Nanobody variants against fluoroacetyl-CoA thioesterase

The nanobody covers a patch of beta strands and adjoining loops on fluoroacetyl-CoA thioesterase from Bacteroidales, where hydrophobic side chains lie among lysines and glutamates. It reaches this surface with its CDR2 and CDR3 loops. All structures and effects on binding described here are computed, not measured.

Target sequence: MELNIPESLIYEIKQTVASEHTAKAYGSGLAEVYATPAMIALMENAAYKSIEEFLPEGYSSVGMEINMQHLKATLPGKEVKAISKVTDVDGRKVTFEIKVFENEELAGSATHRRFVINSQRFMEKLNS

Starting nanobody: QVQLQESGGGLVQAGGSLRLSCAASGRTSSLNAMGWFRKAPGKEREFVAAIHRVFDDPYYADSVKGRFAFSRDNAKNTVYLQMNSLKPEDTAVYYCVAGERGSYVYDSEETYDYWGQGTQVTVSS

A model of the two together, with the target as the first chain:
């Protein structure tokens, strides 16, 4: 299968930090600040959405790994922006660089890899 | 409004080097991408190189990888294209480009809202 994912692809999404996105709400700490796992979810959301329109019908991607740094605390009510960049396409493996900003300040960065799957076939194997 | 002014073109022998500059003026804080396209006689416009404001690594067309280096000076709102190991095939008008879109592909002309007037690069053998 030949994938037509551009290696020049940039994708941007925004999220307003809500109470459900805090470390307290996630159970990952007691502070009422943007949780590291919530930021990771936003990063993966940016990556997966960026390539979704380039995948054949019935295909999607699943995360394989993420290596991430959470560099700045963000309070609820603040907006964050995730920007993903495709850095490599190797068969069904897609590699990304992702940065998250609060305004102009870097709040997090990651490298991330996803694997392209046929959704039905993937679920069938898991259920067998 | 953003205006782009290219400079640094000229005539050079094959194997030589040139450095192109592009100064941006106006509402430059709205820019997310800056880059270069080129147009050779008898060919369609071709992507050369570009960078997103927040990433350190430029994206290059395969034909120029390893020979061209993109850089920027944020204090001067200026980007540069260092062109080394020049070949006659690099002869073209080089256009500085800039775009305000948040989601895009670097090598699509539709990404770029602003285009300079171009500077001629001629590589003789």
């Amino acid at each position: 299968m030949e994938l037509n994912i551009p290696e020049s692809l940039i994708y941007e999404i925004k999220q307003t930090v809500a109470s459900e996105h805090t470390a307290k709400a996630y159970g990952s700490g007691l502070a009422e600040v943007y949780a590291t796992p919530a930021m990771i979810a936003l990063m993966e959301n940016a990556a997966y959405k960026s390539i979704e329109e380039f995948l054949p019908e019935g295909y999607s991607s699943v995360g394989m790994e993420i290596n991430m740094q959470h560099l700045k605390a963000t309070l609820p009510g603040k907006e964050v922006k995730a920007i993903s960049k495709v850095t490599d396409v190797d068969g069904r493996k897609v590699t990304f660089e992702i940065k998250v900003f609060e305004n102009e300040e870097l709040a997090g960065s990651a490298t991330h890899r996803r694997f392209v799957i046929n959704s039905q076939r993937f679920m069938e194997k898991l259920n067998s | 409004q953003v205006q782009l002014q290219e400079s640094g073109g000229g005539l050079v022998q094959a194997g030589g080097s040139l450095r192109l500059s592009c100064a941006a003026s106006g509402r430059t804080s709205s820019l997310n991408a800056m880059g270069w396209f080129r147009k050779a006689p008898g060919k369609e416009r071709e992507f050369v190189a570009a960078i997103h404001r927040v990433f350190d690594d430029p994206y290059y067309a395969d034909s120029v990888k390893g020979r061209f280096a993109f850089s920027r000076d944020n204090a001067k709102n200026t980007v540069y294209l260092q062109m080394n190991s020049l070949k006659p095939e690099d002869t073209a008008v080089y256009y500085c480009v800039a775009g305000e879109r948040g989601s895009y592909v670097y090598d699509s002309e539709e990404t770029y809202d602003y285009w300079g007037q171009g500077t001629q690069v001629t590589v003789s053998s």

Residues are numbered sequentially along each chain, not by an antibody scheme. Each variant is made from, and compared with, the best design so far, called the incumbent. Replacements are always in the binder.

Binder R53, in CDR2, forms a salt bridge with target E104 but lies near the like charge of target K81. What does R53A do?

Prediction: It is expected to reduce affinity. Alanine makes no lasting contact with the target, which suggests that the salt bridge outweighs any repulsion from the lysine. R53 stays.

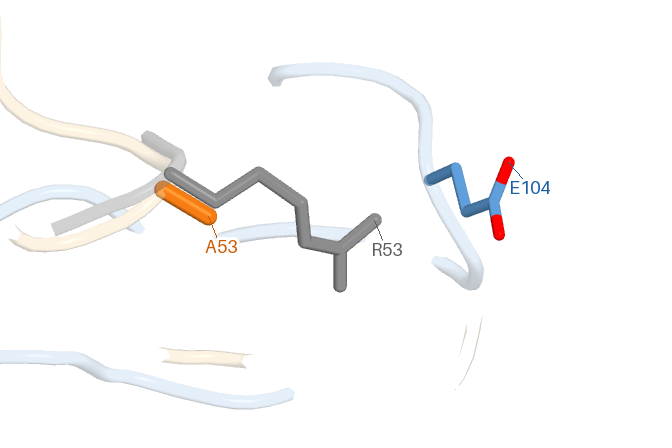
R53A beside target E104, with the old side chain in gray, the new one in orange and the target in blue. In every panel, a dashed line is a polar contact in that particular model; the text follows the consensus of the predictions, so the two can differ.

In CDR2, F55 rests against target I10, I83, K85, E97 and K99. How does F55M fare?

Prediction: The variant is predicted to bind much more weakly and is dropped. Methionine retains target I83, K85 and K99 but loses I10 and E97. Binder H52 also loses its packing and V54 its backbone hydrogen bond, although D56 gains a salt bridge to target K99. A broad, rigid ring probably seats this loop better than a flexible chain.

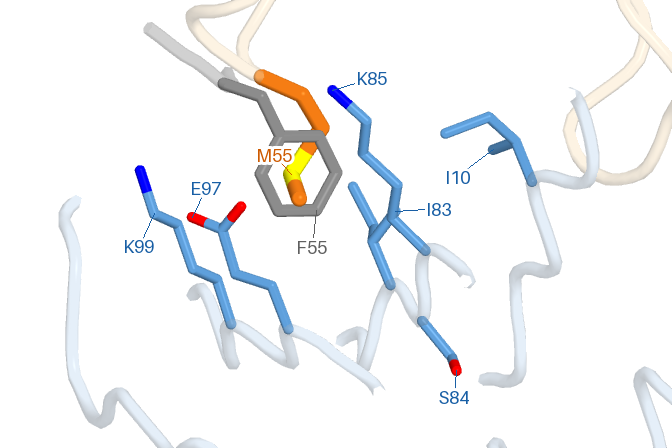
F55M among target I10, I83, S84, K85, E97 and K99.

Binder D57 has a backbone hydrogen bond to target K85 and sits near acidic E97. Binder Y59 touches target E7 and S8, while Y104 in CDR3 lies against target I10 and pairs with its backbone. What follows from combining D57E, Y59L and Y104F?

Prediction: Affinity is expected to stay about the same, so the incumbent remains. E57 keeps the hydrogen bond without the close charge repulsion, L59 touches only target S8, and F104 preserves the tyrosine's contacts. Small gains and losses may cancel.

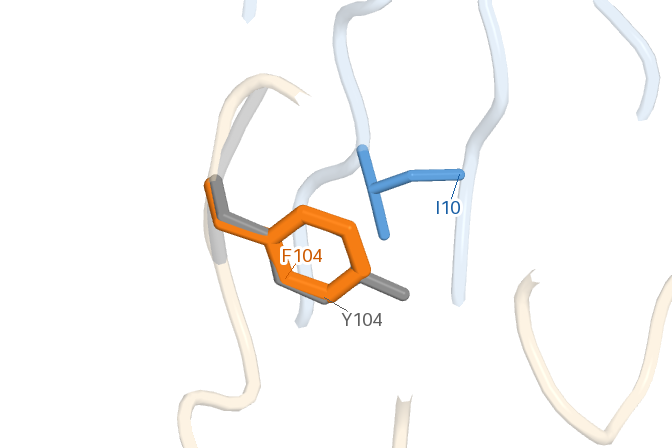
Y104F next to target I10.

V105, in CDR3, only grazes target P6, S8 and L9. What is the effect of V105L?

Prediction: This replacement is predicted to strengthen binding. Leucine settles against target P6 and L9, its extra carbon apparently bringing it within reach of nonpolar surface that valine leaves poorly covered. V105L is carried forward.

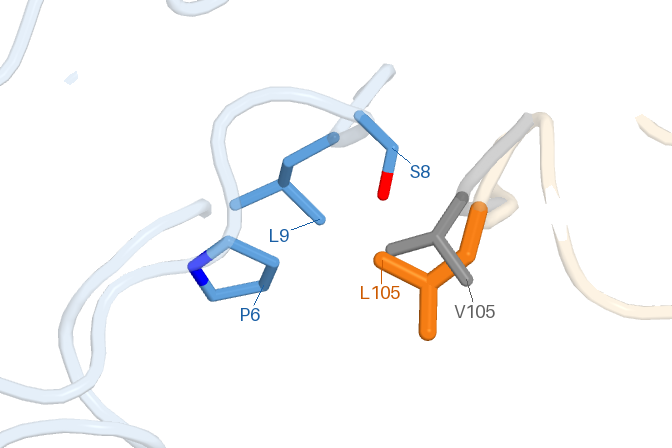
V105L with target P6, S8 and L9.

Binder V54 touches target I83 and F101 and has a backbone hydrogen bond to K99. Binder S103 contacts target Y11 and hydrogen-bonds to the E12 backbone. Binder Y106 covers target S8 and I10, pairing backbones with S8. How do V54L, S103N and Y106E act together?

Prediction: The combination is predicted to improve binding and becomes the incumbent. N103 and E106 keep their predecessors' contacts, L54 loses target I83, and binder H52 and F55 lose target I10. These contacts do not explain the gain, and no single replacement can be credited.

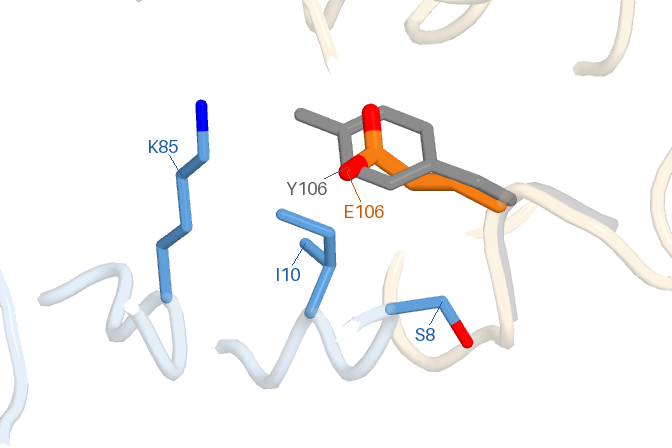
Y106E with target S8, I10 and K85.

D57 in CDR2 still has its backbone hydrogen bond to target K85 and its charge near target E97. What happens with D57S?

Prediction: The variant is predicted to bind more tightly. Serine gives up the bond to target K85 and hydrogen-bonds to E97, while binder E106 gains a salt bridge with K85. Removing the carboxylate likely relieves repulsion and may free the lysine for its new partner. D57S is kept.

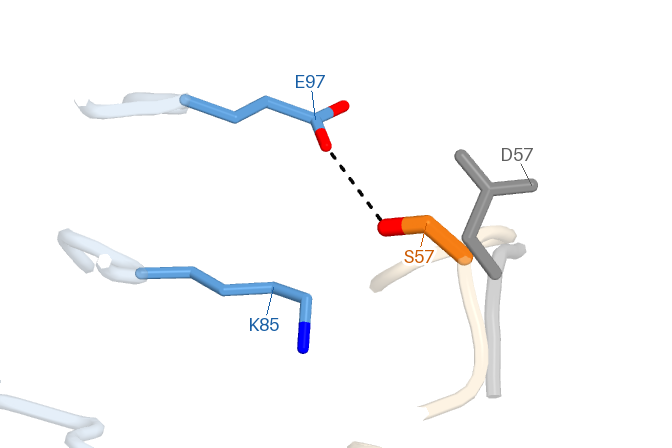
D57S beside target K85 and E97.

The ring of Y59, in CDR2, lies against target E7 and S8. What does Y59E bring?

Prediction: The predicted effect is strongly negative. Glutamate merely brushes target E7 and K85. It probably suffers both from losing the ring's packing and from placing an acid near E7. Y59 is retained.

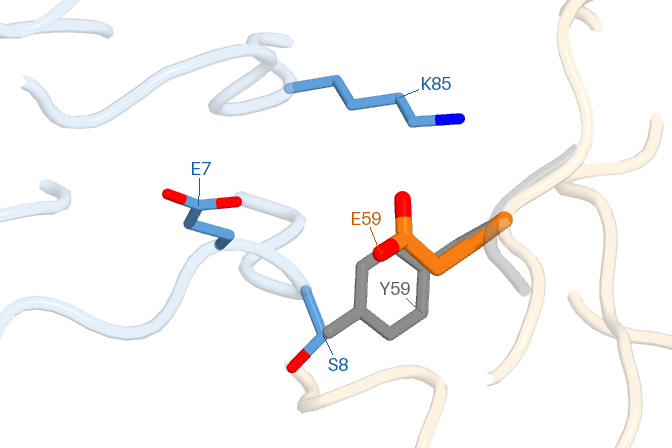
Y59E near target E7, S8 and K85.

In the incumbent, binder R53 remains paired with target E104. How does R53D change binding?

Prediction: It is predicted to weaken binding and is set aside. Like alanine, aspartate finds no stable contact, so the lost salt bridge is the simplest explanation for both results.

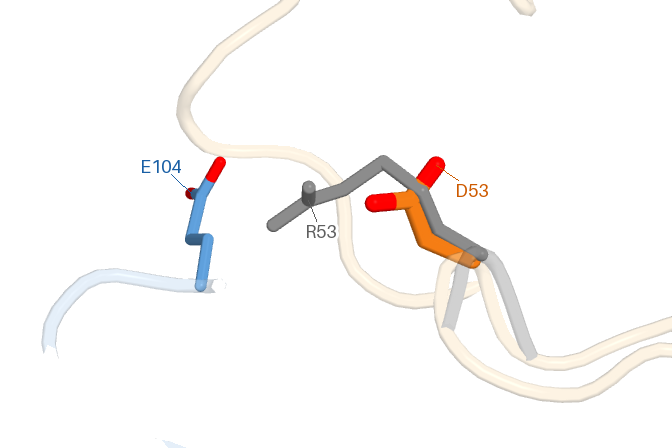
R53D with target E104.

Binder L54 now touches only target F101, and binder N103 contacts target Y11 and the E12 backbone. Binder E106 engages target S8, I10 and K85. What comes of L54D, N103S and E106L together?

Prediction: They are expected to reduce affinity greatly, and none is adopted. D54 keeps target F101 and adds a backbone hydrogen bond to K99, while S103 matches the asparagine's contacts. L106 keeps the backbone pairing and target I10 but loses the S8 packing and K85 salt bridge, and binder S57 loses its bond to target E97. Disruption of this polar network is a plausible cause.

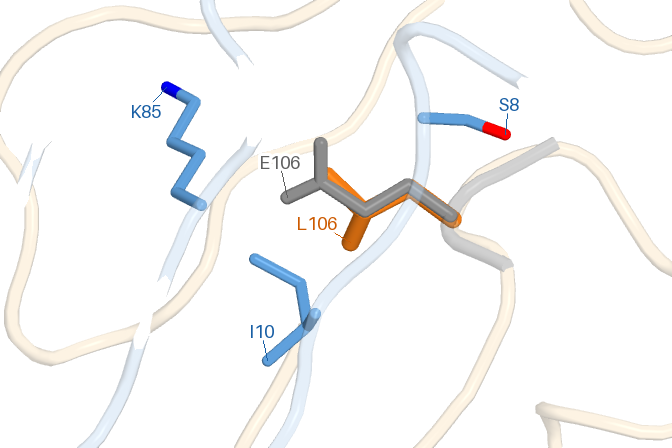
E106L among target S8, I10 and K85.

With binder L54 resting on target F101, what does L54D do alone?

Prediction: Predicted binding is essentially unchanged. Aspartate still touches target F101 and gains the backbone hydrogen bond to K99, so this position does not seem to require a hydrophobic side chain. The incumbent keeps L54.

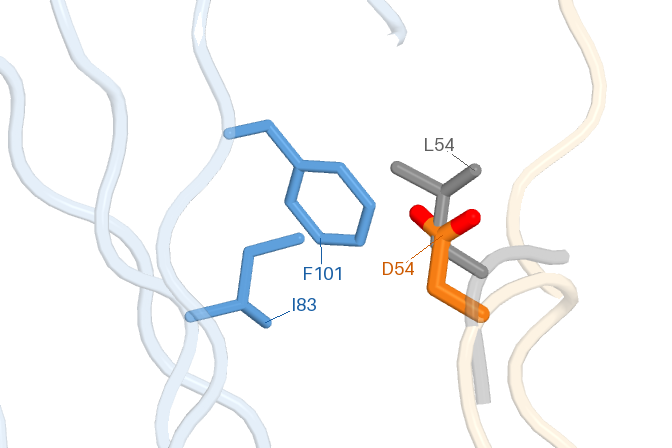
L54D beside target I83 and F101.

D107, in CDR3, sits against target S8 and hydrogen-bonds to it. How does D107R compare?

Prediction: The charge reversal is predicted to impair binding severely. Arginine forms a salt bridge with target E7 but abandons S8. A short side chain's close hydrogen bond may be worth more here than an ion pair on a long, flexible one. D107 stays.

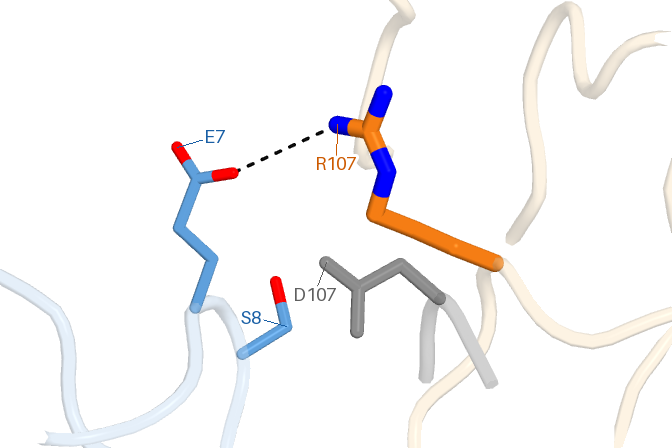
D107R with target E7 and S8.

N103 in CDR3 touches target Y11 and hydrogen-bonds to the E12 backbone. What results from N103S alone?

Prediction: Little change in affinity is expected, and N103 remains. Serine makes the same contacts, so either small polar residue appears adequate. Since L54D is also neutral alone, E106L becomes the likeliest cause of their joint predicted loss, although the replacements could interact.

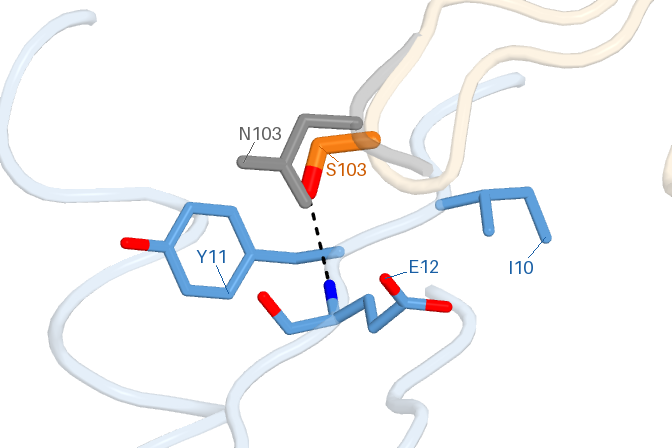
N103S alongside target I10, Y11 and E12.

The hydroxyl of binder S57 hydrogen-bonds to target E97. What difference does S57T make?

Prediction: The variant is predicted to bind about as tightly as the incumbent. Threonine preserves the bond and adds packing against target K85, suggesting that the shared hydroxyl matters more than the extra methyl. S57 is retained.

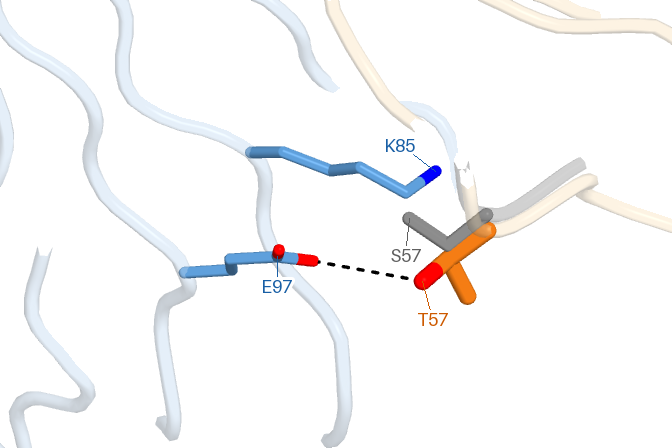
S57T next to target K85 and E97.

G102, in CDR3, makes only glancing contact with target I10, Y11 and E12. How does G102Y fare?

Prediction: The predicted effect is negative, so glycine stays. Tyrosine packs against target E12, but binder R53 now lies near the like charge of target K81. The loop may need glycine's flexibility or small size, though the contacts do not establish this.

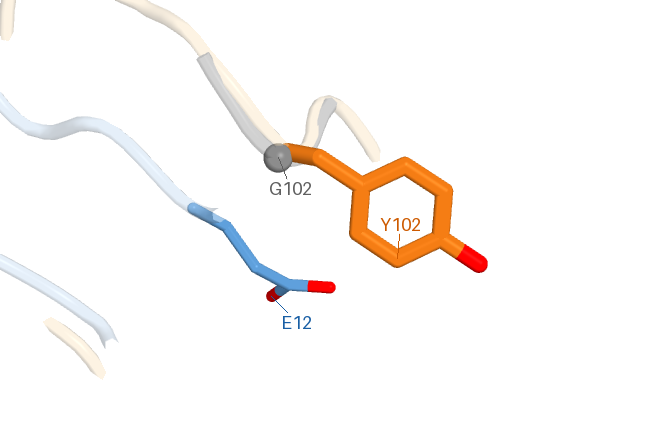
G102Y beside target E12.

Binder Y104 leans on target I10 and pairs with its backbone. What follows from Y104M?

Prediction: The predicted effect is roughly neutral, and the incumbent stands. Methionine preserves both interactions, so the ring seems dispensable. Elsewhere, binder L54 replaces H52 against target I83, S57 switches from target E97 to K85, E106 loses its packing with target S8, and R53 nears target K81.

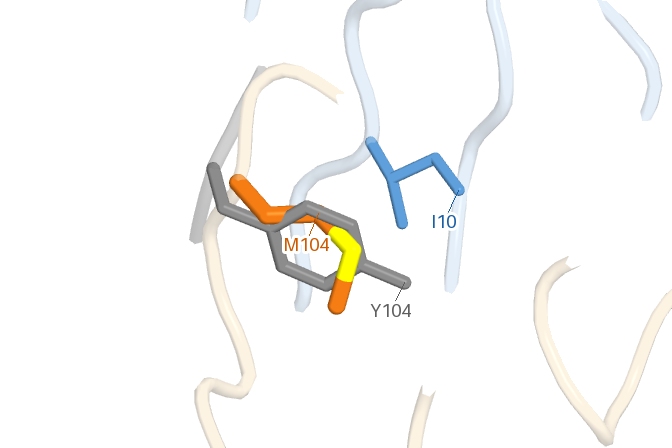
Y104M against target I10.

Binder H52 in CDR2 touches target I83, Y104 pairs with target I10, and D107 hydrogen-bonds to target S8. What happens with H52L, Y104M and D107T together?

Prediction: This set is predicted to weaken binding sharply and is discarded. The nanobody cannot be placed reliably on the target, so no new contacts can be described. Because Y104M is tolerated alone, suspicion falls on H52L, D107T or the combination.

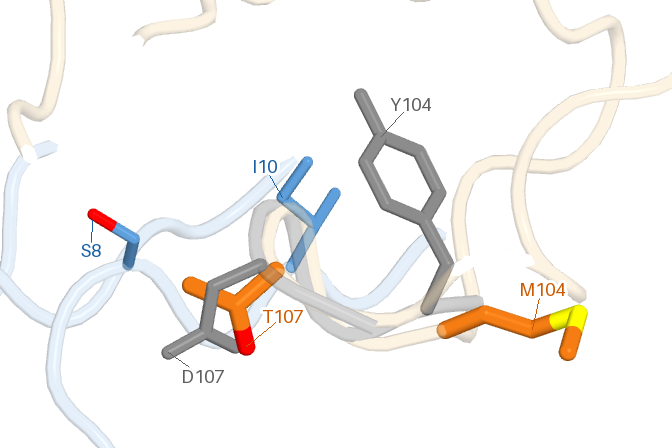
Y104M and D107T with target S8 and I10.

Binder L54 contacts target F101, Y104 contacts target I10, and E106 spans target S8, I10 and K85. How do L54Y, Y104T and E106L perform together?

Prediction: The variant is predicted to bind more weakly and is not kept. Y54 spreads over target K81, I83, F101 and E104, hydrogen-bonding to K81 and E104 and making a backbone bond to K99. T104 holds the tyrosine's contacts, and binder F55 regains target I10. However, L106 again lacks the salt bridge and S8 packing, S57 trades target E97 for K85, and H52 leaves target I83. These losses may outweigh the added contacts, though the individual effects cannot be separated.

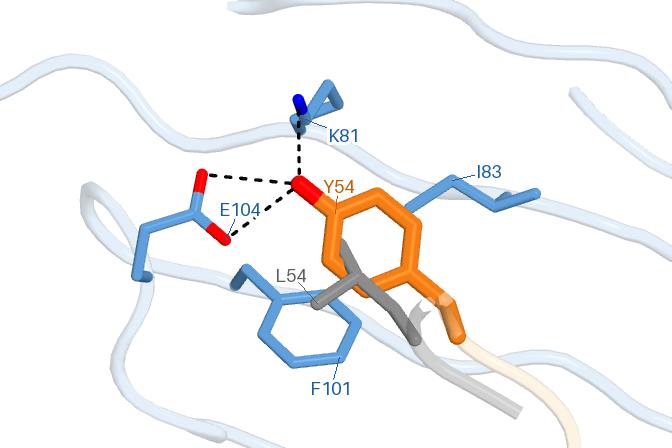
L54Y among target K81, I83, F101 and E104.

The best design overall carries V54L, D57S, S103N, V105L and Y106E. It is predicted to bind far more tightly than the starting nanobody, and its interface is modelled with confidence.

Final nanobody: QVQLQESGGGLVQAGGSLRLSCAASGRTSSLNAMGWFRKAPGKEREFVAAIHRLFDSPYYADSVKGRFAFSRDNAKNTVYLQMNSLKPEDTAVYYCVAGERGNYLEDSEETYDYWGQGTQVTVSS

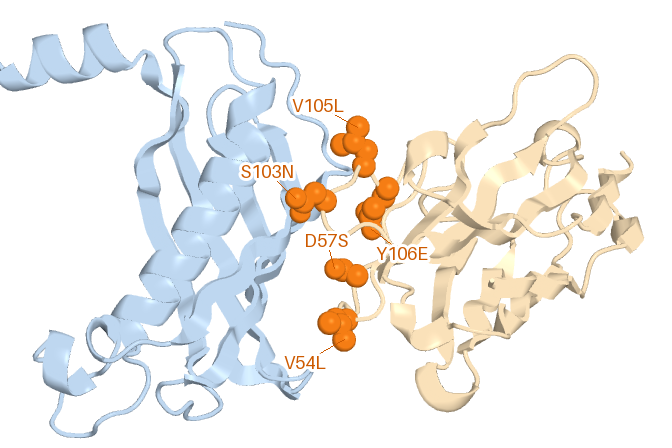
The final complex, with the target in pale blue, the binder in pale orange and side chains that differ from the start as orange spheres.

In CDR2, the predictions favor an aromatic F55 over target I83, K85, E97 and K99, a positive R53 facing target E104, and the Y59 ring against target E7 and S8. Binder position 57 suits a small hydroxyl side chain near target E97, and H52 adds packing against target I83.

In CDR3, they favor backbone pairing from binder positions 104 and 106 to target I10 and S8, leucine at 105 to reach target P6 and L9, and aspartate at 107 against target S8. Glutamate at 106 appears useful for its salt bridge to target K85, although it is never replaced alone. The binder has more latitude at 54 (leucine or aspartate), 103 (asparagine or serine) and 104 (tyrosine or methionine).

The predictions argue against acids at binder positions 53, 57 and 59, methionine at 55, a bulky ring at 102 and arginine at 107. New contacts are a poor guide by themselves, since an added salt bridge or broader packing can accompany weaker predicted binding when existing interactions are lost.